User: A phenylalanine in a loop of a DUF2513 domain-containing protein from Enterobacterales sits against the heavy chain of this antibody Fv. What surrounds it?
The target: MKPDYDIIRKLLGVFLESKRTFITIDDIIKGTDSGIIDEDFLFHFLLIVENGLISNKNLTCNSPEDVGLTFGLNGNIIKFQVPVRLTQSGIDFANALNQKPVLEKVKKELAEAPFTFVKAAAAKIFSKILSDKLGID
The starting binder: VH: EVQLVESGGGLVQPGGSLRLSCAASGFTFSSYFMHWVRQATGKGLEWVSGILNTGYTLYPDSVKGRFTISRENAKNSLYLQMNSLRAGDTAVYYCARRRQGYDIDYNSFDVWGQGTTVTVSS VL: DIQMTQSPSTLSASVGDRVTITCRASQSVDDYLAWYQQKPGKAPKLLIYKADTLESGVPSRFSGSGSGTEFTLTISSLQPDDFATYYCKQSYPGDTFGQGTKVEIK

Predicted complex (target, then binder):
Amino acid sequence: MKPDYDIIRKLLGVFLESKRTFITIDDIIKGTDSGIIDEDFLFHFLLIVENGLISNKNLTCNSPEDVGLTFGLNGNIIKFQVPVRLTQSGIDFANALNQKPVLEKVKKELAEAPFTFVKAAAAKIFSKILSDKLGID
Amino acid sequence: EVQLVESGGGLVQPGGSLRLSCAASGFTFSSYFMHWVRQATGKGLEWVSGILNTGYTLYPDSVKGRFTISRENAKNSLYLQMNSLRAGDTAVYYCARRRQGYDIDYNSFDVWGQGTTVTVSS
Amino acid sequence: DIQMTQSPSTLSASVGDRVTITCRASQSVDDYLAWYQQKPGKAPKLLIYKADTLESGVPSRFSGSGSGTEFTLTISSLQPDDFATYYCKQSYPGDTFGQGTKVEIK
């Protein structure tokens, strides 16, 4: 399975649309098209966790359990309520992907690129847009 | 029959330590999240700690750093190690099982023990 | 931190009365609310979870309603077995109990 940046934008977008500092994994799930923990959710949520884009109220995210996801003995998915926030890098990436030109460029030109490269590239494309808009070099 | 039985309560001086135990029976203990909830005399209920089936632990700020929850799945046992005890920790301590439901389980506690009393007094 | 406030703190009622207990959250907890019953000297017992869903074995005279910030536990016809203290608890997120409502015989 490969990163789908529409899915990533939607998951991170739940935080941007909230008026609260903290939301829960249930809020994130409810913000998806399916409203359930399917393979698309699980893959992309784990990418978000691994790349430090979200954390709990103690500013930690060393495992999915820190943000409300664990696995039972049968390998079944178990969710539980933990306060979850965007990290600074999560905010920056979410804002970048919220720019239609950034998202489209990422999807068309960086679909096969490493995730860490996509994060950096998205930030640069967004910075260029802002610089042009503000007349800053 | 599903049962939880607490033990290890007693009288302890401020600054002292005490270890509570909870023996579980009648269900697959290793599949459930487990919790401690306390109640001071004439007061309400207060969540004290939780532990996932995996051993991952949860604490409110009021006890973090002083209390340690643990479990031994092979012995169907839950523990609470309480250090640096204060008068404000005086309460009945209940062992509680998190209701395991698929998408509708909202951290409700469906099985409780009888409680064990902790008194912190000089 | 979410504060849970119950009203009234104490309620006097007779057998057969309709009893209503209110729980208010300091911010929205959606439907992440449970109700517990506790009799003197006994452990709490789960009555209602998900704001309105009866736990197995709980009499149908108990009902819950509400979402967001305001919740209600109703006993349609109070029975002698229902004289107890009632607690709400939110879990969105964390676990915070209300201070309790004691239902006493009039």

Advisor: That is Phe80, which joins Thr70 and Ile78 in a patch covered by the heavy chain (HC). The light chain (LC) meets a more polar stretch, including Arg20, Asp26, Asp27 and Gln81. Binder residues carry HC or LC, all others are the target's, and numbering is sequential along each chain. Every structure and binding effect here is computed, not measured. Each variant is compared with the template, the best design so far.

User: Does HC isoleucine 104 to valine, in CDR-H3, bind more tightly or more loosely than the starting template?

Advisor: More loosely, by prediction. HC Ile104 has no steady contact with the target, and the shorter valine leaves no reliably placed complex, so the contacts don't explain the loss.

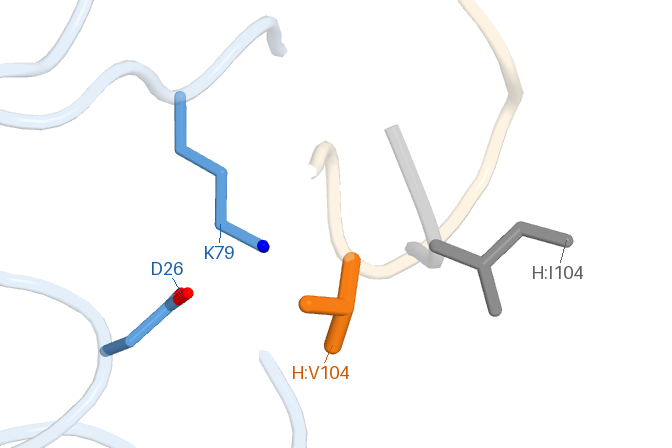
HC isoleucine 104 to valine, laid onto the earlier pose near Asp26 and Lys79, with the old side chain gray, the new one orange and target residues blue. The close-ups each come from a single predicted structure, whose polar contacts are dashed; the text goes by what most predictions agree on, which may be fewer bonds.

User: Is HC phenylalanine 33 to tyrosine, in CDR-H1, a stronger binder?

Advisor: No, it is predicted to be far weaker. The phenylalanine rests against Thr70, Ile78 and Phe80, while the variant's position is uncertain. This largely nonpolar patch may offer an added hydroxyl neither room nor a partner.

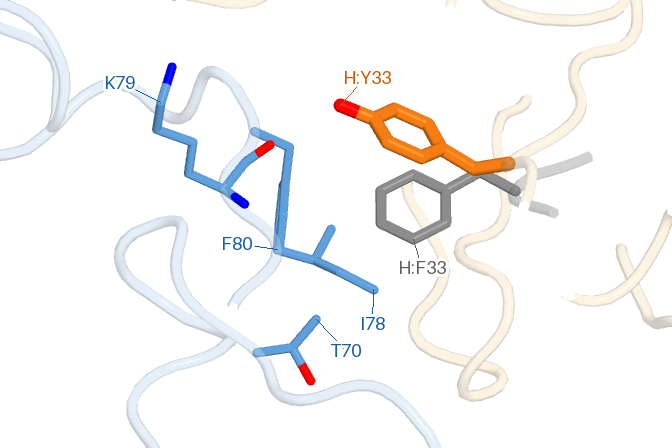
HC phenylalanine 33 to tyrosine, with Thr70, Ile78, Lys79 and Phe80.

User: What does LC tyrosine 32 to aspartate, in CDR-L1, do to affinity?

Advisor: It lowers the computed affinity. The tyrosine hydrogen-bonds to Asp26 and lies against it and Gln81. Aspartate gives no dependable pose, probably because it loses the ring's reach and brings negative charge toward Asp26.

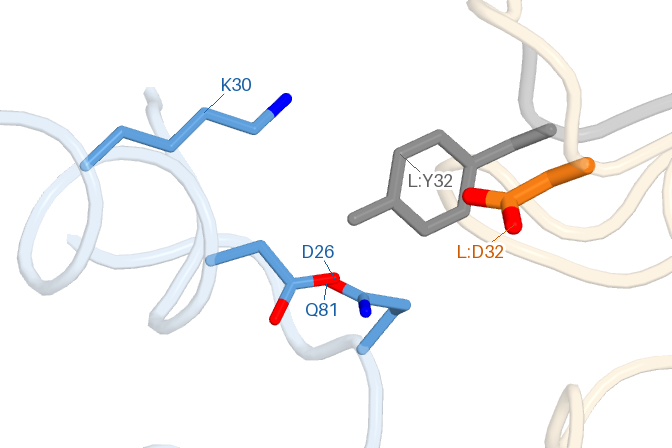
LC tyrosine 32 to aspartate, with Asp26, Lys30 and Gln81.

User: What's the verdict on HC arginine 98 to valine, in CDR-H3?

Advisor: Favorable: predicted binding improves, and this becomes the template. The arginine only grazes Lys79 and Phe80, and valine makes no lasting contact. Removing a positive charge near Lys79 may help, as may the rearrangement that follows. HC Asp105 settles against Lys79, though also near the like-charged Asp26, and LC Asp30 moves away from Asp27. HC Tyr56 gains packing against Phe80, while HC Phe33 and HC Leu58 lose it.

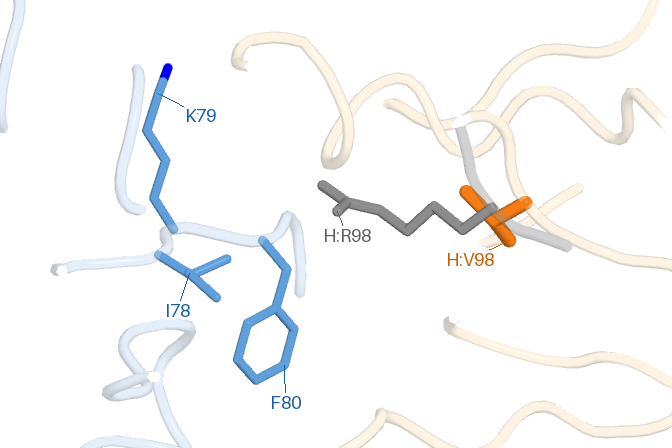
HC arginine 98 to valine, with Ile78, Lys79 and Phe80.

User: And the binding verdict on HC isoleucine 104 to valine in this template?

Advisor: No real change is predicted, so the isoleucine stays. Either side chain just brushes Ile78, leaving little for one methyl group to alter. The same change costs binding in the starting design, so its effect seems to depend on the surrounding sequence.

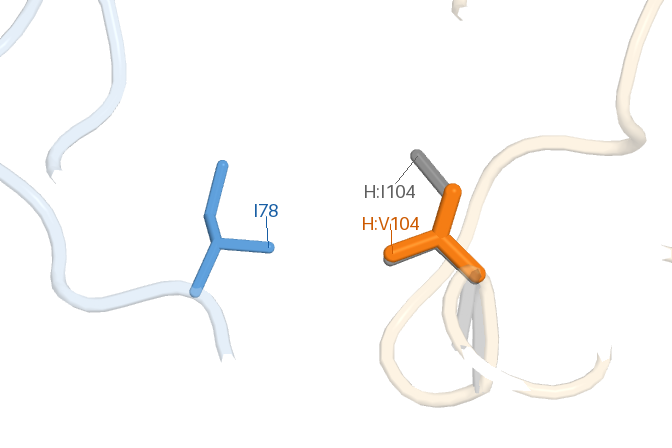
HC isoleucine 104 to valine, with Ile78.

User: Identify the impact of LC proline 93 to histidine, in CDR-L3.

Advisor: Predicted binding strength drops sharply. Proline nestles among Thr24, Gln81, Val82 and Pro83, whereas the histidine variant cannot be placed with confidence. A rigid, polar ring may fit poorly against this partly hydrophobic surface.

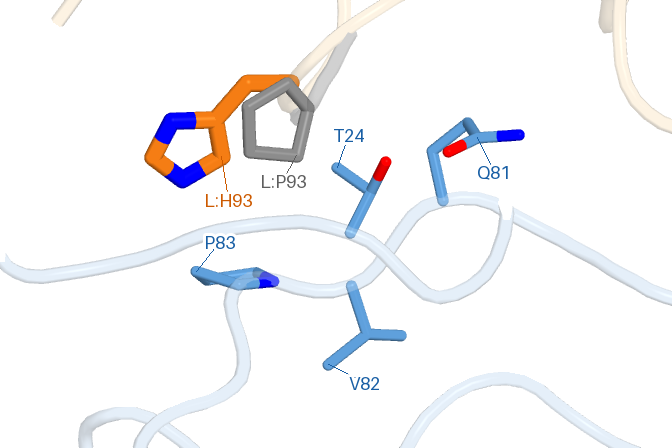
LC proline 93 to histidine, with Thr24, Gln81, Val82 and Pro83.

User: Does LC glutamine 27 to glutamate, in CDR-L1, tighten or loosen binding?

Advisor: Neither; it is expected to bind about as well, and the template stands. Glutamate turns a glancing contact with Arg20 into a salt bridge, and LC Tyr32 gains a hydrogen bond to Lys79. A peripheral ion pair may barely repay the cost of displacing water from both charges.

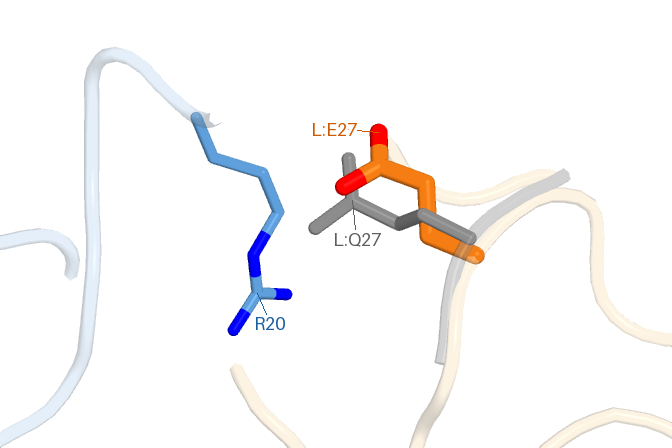
LC glutamine 27 to glutamate, with Arg20.

User: Is HC leucine 58 to phenylalanine, in CDR-H2, stronger than the template?

Advisor: No, weaker in the prediction. Leucine only skims Phe80 and Val82. The new ring does pack against Phe80, and LC Tyr32 gains a hydrogen bond to Lys79. But HC Tyr56 loses Phe80, and the framework residue HC Asp61 loses its salt bridge with Lys57. The bulkier side chain seems to win its contact at its neighbors' expense.

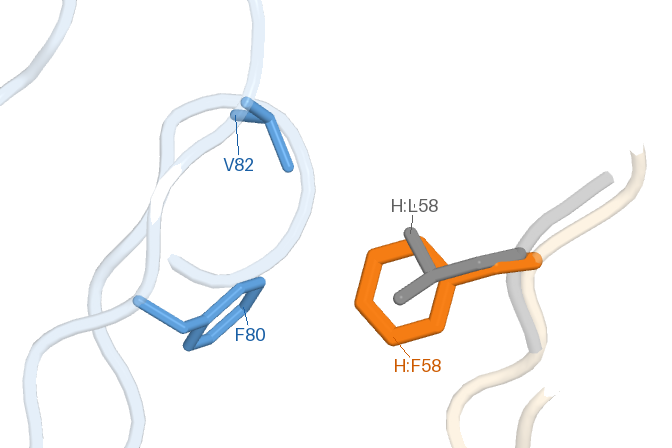
HC leucine 58 to phenylalanine, with Phe80 and Val82.

User: What does LC tyrosine 32 to leucine do to affinity?

Advisor: It greatly lowers predicted affinity. In this template the tyrosine hydrogen-bonds to Asp26 and Gln81 and leans on the latter. Leucine cannot make those bonds and yields no trustworthy pose. Since it is uncharged, repulsion alone is unlikely to be the issue at this position.

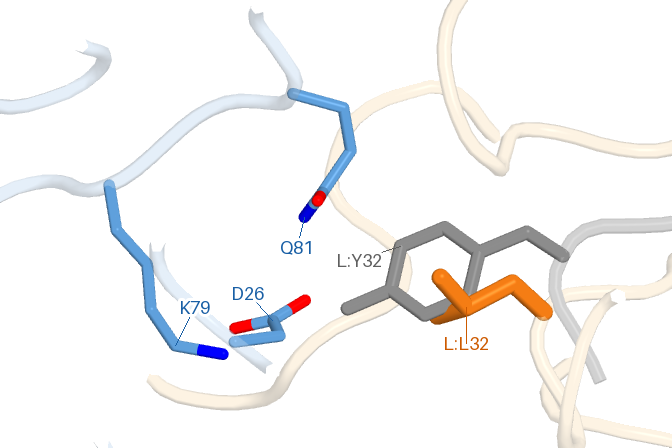
LC tyrosine 32 to leucine, with Asp26, Lys79 and Gln81.

User: What's the verdict on LC tyrosine 92 to phenylalanine, in CDR-L3?

Advisor: Unfavorable, with much weaker modelled binding. The tyrosine hydrogen-bonds to Thr24 and Asp27 and packs against both, along with Asp26 and Gln81. Without the hydroxyl, the binder has no settled position, which suggests those bonds help anchor it.

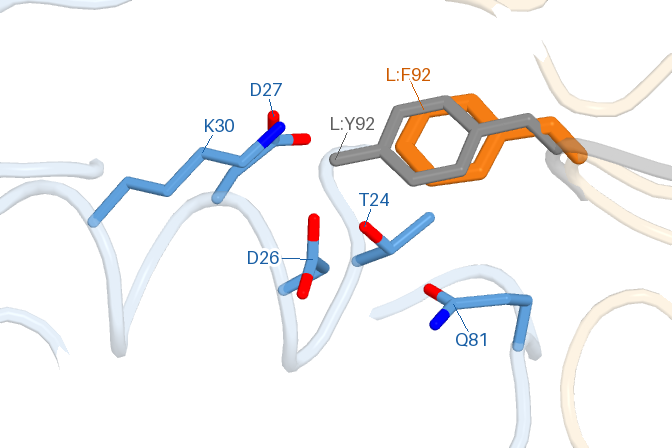
LC tyrosine 92 to phenylalanine, with Thr24, Asp26, Asp27 and Gln81.

User: And the binding verdict on HC aspartate 105 to glutamate, in CDR-H3?

Advisor: Weaker binding is predicted. Both acids pack against Lys79, form a salt bridge with it and sit near Asp26, but only aspartate hydrogen-bonds to Gln81. The extra methylene probably shifts the carboxylate out of its best position.

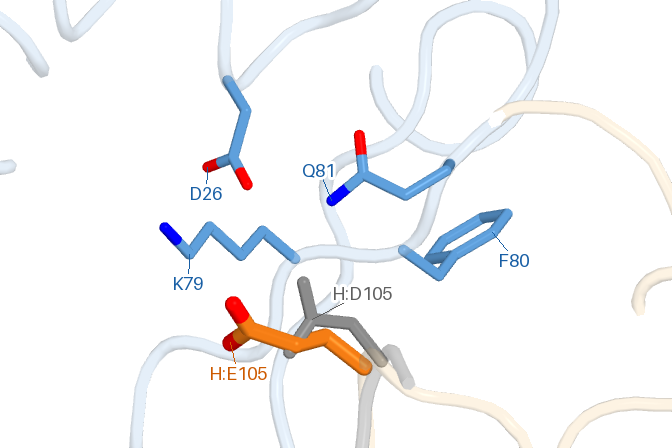
HC aspartate 105 to glutamate, with Asp26, Lys79 and Gln81.

User: Identify the impact of LC tyrosine 32 to threonine.

Advisor: Computed binding strength falls steeply, and no convincing pose remains. Threonine has a hydroxyl, but it is probably too close to the backbone to reach Asp26 and Gln81 as tyrosine's does. Together with aspartate and leucine, this suggests the site wants both the ring and a donor at its tip.

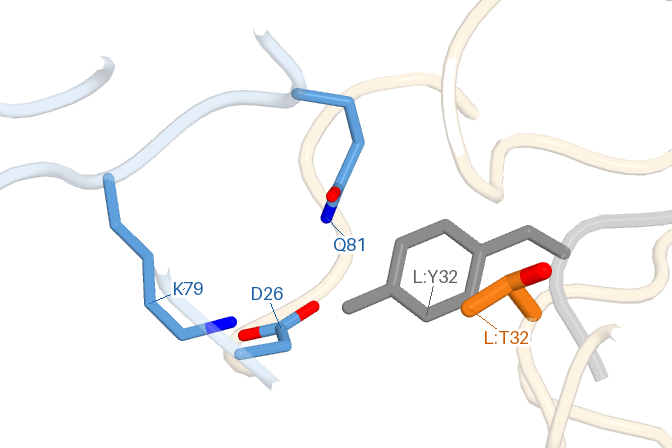
LC tyrosine 32 to threonine, with Asp26, Lys79 and Gln81.

User: Does LC tyrosine 92 to isoleucine bind more tightly or more loosely?

Advisor: Far more loosely, according to the prediction, and its placement is unresolved. Isoleucine offers neither a hydroxyl for Thr24 and Asp27 nor a flat ring to lay against Asp26 and Gln81. Hydrophobic bulk alone seems a poor match for this polar surface.

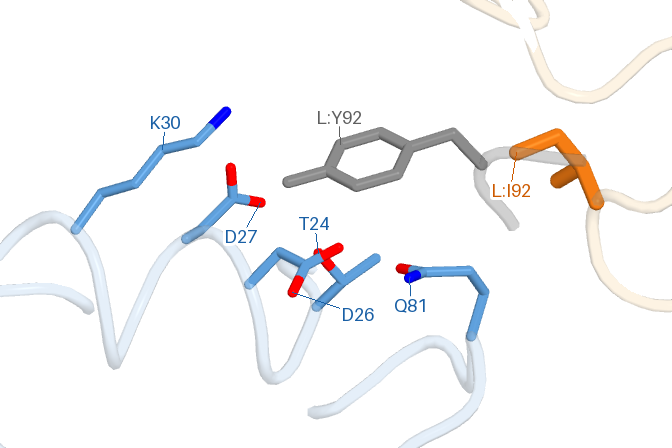
LC tyrosine 92 to isoleucine, with Thr24, Asp26, Asp27 and Gln81.

User: Is HC tyrosine 102 to glutamate, in CDR-H3, a stronger binder?

Advisor: Yes, it is predicted to be stronger, and it becomes the template, keeping HC Val98. Neither side chain touches the target consistently, so the contacts give no explanation. An effect on the loop's shape or overall charge is possible, but conjectural.

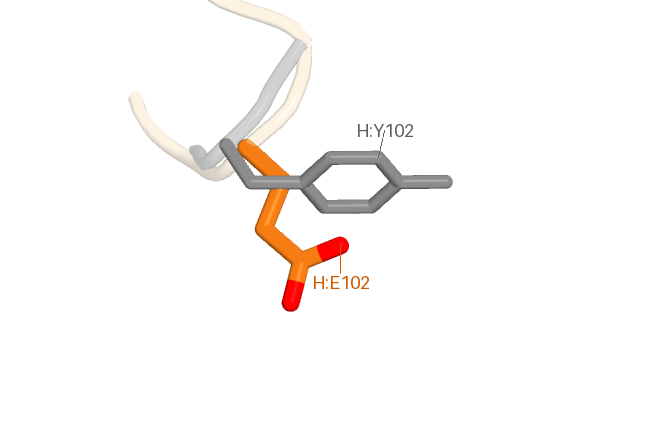
HC tyrosine 102 to glutamate, with no target residue close enough to be drawn.

User: What does LC tyrosine 92 to phenylalanine do to affinity in this template?

Advisor: It lowers predicted affinity, though less severely than before. This time the complex holds a pose, with the ring still against Thr24, Asp26 and Gln81. The hydrogen bonds to Thr24 and Asp27 are gone, as is the packing against Asp27, which points to the hydroxyl as the missing piece.

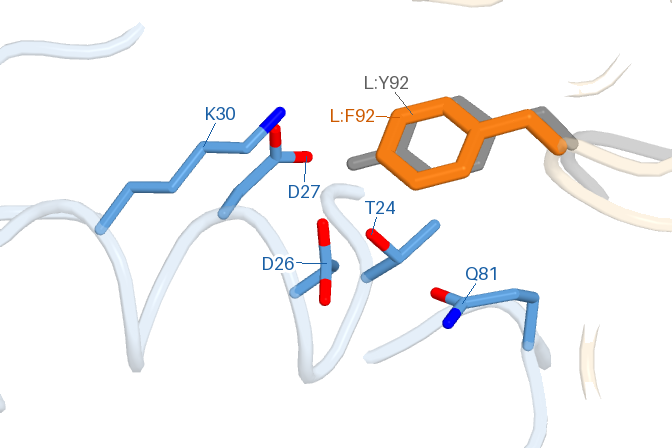
LC tyrosine 92 to phenylalanine, with Thr24, Asp26, Asp27 and Gln81.

User: What's the verdict on LC tyrosine 92 to tryptophan?

Advisor: Unfavorable: predicted binding is far weaker, with no reliable pose. Tryptophan is aromatic and can donate a hydrogen bond, but it is wider and its donor points elsewhere. It probably cannot reproduce tyrosine's fit with Thr24 and Asp27.

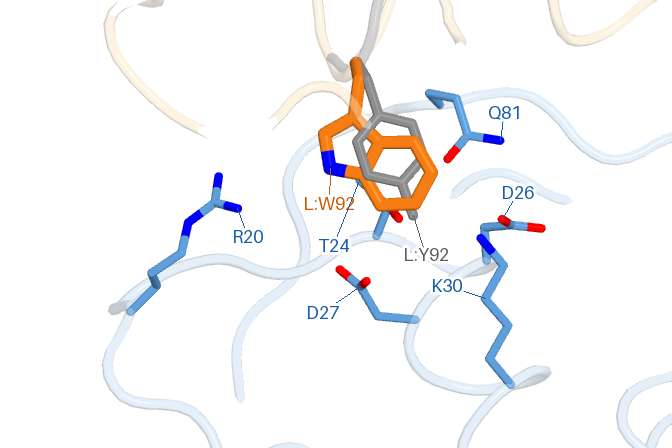
LC tyrosine 92 to tryptophan, with Arg20, Thr24, Asp26, Asp27 and Gln81.

User: And the binding verdict on LC proline 93 to methionine?

Advisor: Favorable: much stronger predicted binding, making this the template. Methionine keeps proline's contact with Pro83 and trades Thr24, Gln81 and Val82 for Phe22 and Ile23. Its flexible, nonpolar chain can plausibly reach a hydrophobic patch that proline misses and histidine suits poorly.

The neighbors adjust. LC Tyr92 swaps its hydrogen bond to Thr24 for one to Arg20, and LC Tyr32 packs against Asp26. The gain comes despite LC Tyr32 and HC Asp105 losing their hydrogen bonds to Gln81 and LC Asp30 nearing the like-charged Asp27.

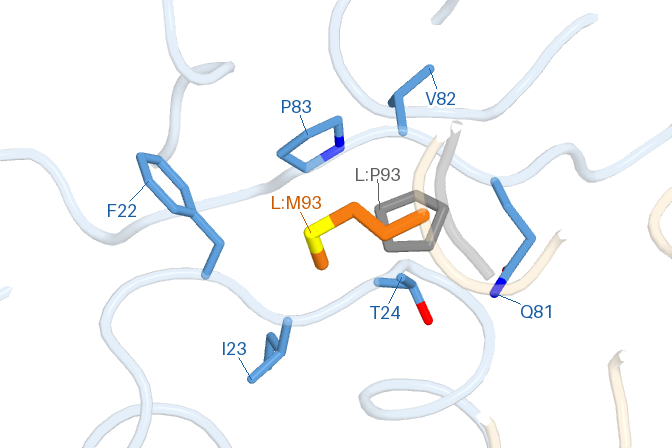
LC proline 93 to methionine, with Phe22, Ile23, Gln81, Val82 and Pro83.

User: Which design comes out best overall?

Advisor: The one combining HC arginine 98 to valine, HC tyrosine 102 to glutamate and LC proline 93 to methionine. It is predicted to bind far better than the starting design, with a confidently modelled interface.
Its sequence: VH: EVQLVESGGGLVQPGGSLRLSCAASGFTFSSYFMHWVRQATGKGLEWVSGILNTGYTLYPDSVKGRFTISRENAKNSLYLQMNSLRAGDTAVYYCARVRQGEDIDYNSFDVWGQGTTVTVSS VL: DIQMTQSPSTLSASVGDRVTITCRASQSVDDYLAWYQQKPGKAPKLLIYKADTLESGVPSRFSGSGSGTEFTLTISSLQPDDFATYYCKQSYMGDTFGQGTKVEIK

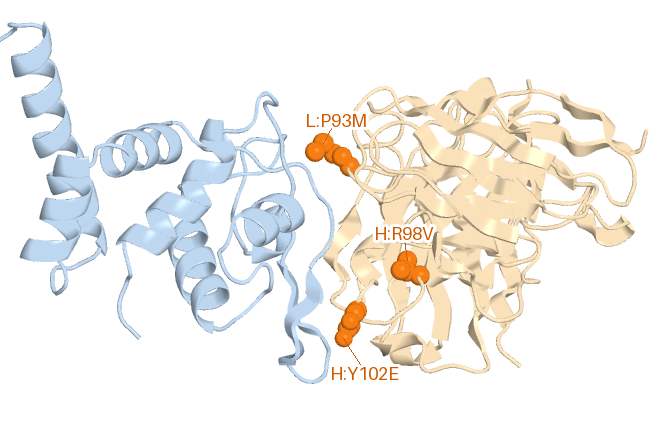
The whole final complex, with the target pale blue, the binder pale orange and the side chains that differ from the start as orange spheres.

User: What does this target want from a binder?

Advisor: On the light chain, the predictions favor tyrosines at LC 32 and LC 92, their rings against the surface and their hydroxyls reaching Asp26 and Asp27, respectively. Every replacement tried at either position weakens predicted binding. At LC 93 they favor a flexible hydrophobic side chain, methionine, that reaches Phe22, Ile23 and Pro83.

On the heavy chain, they favor phenylalanine at HC 33 against Ile78 and the short acid aspartate at HC 105 for Lys79. Valine is preferred to arginine at HC 98, and glutamate to tyrosine at HC 102, although neither makes a steady contact. Other contacts in the final model go untested: HC Leu52 and HC Tyr56 cover Phe80, HC Thr54 and HC Tyr56 hydrogen-bond to Glu65 and Asp66, respectively, and salt bridges join HC Asp61 to Lys57 and LC Asp30 to Lys30.

The predictions argue against a hydroxyl at HC 33, a bulky ring at HC 58, a longer acid at HC 105 and histidine at LC 93. They also give no reward for a salt bridge from LC 27 to Arg20, so a new contact is worth judging by its effect on the whole interface.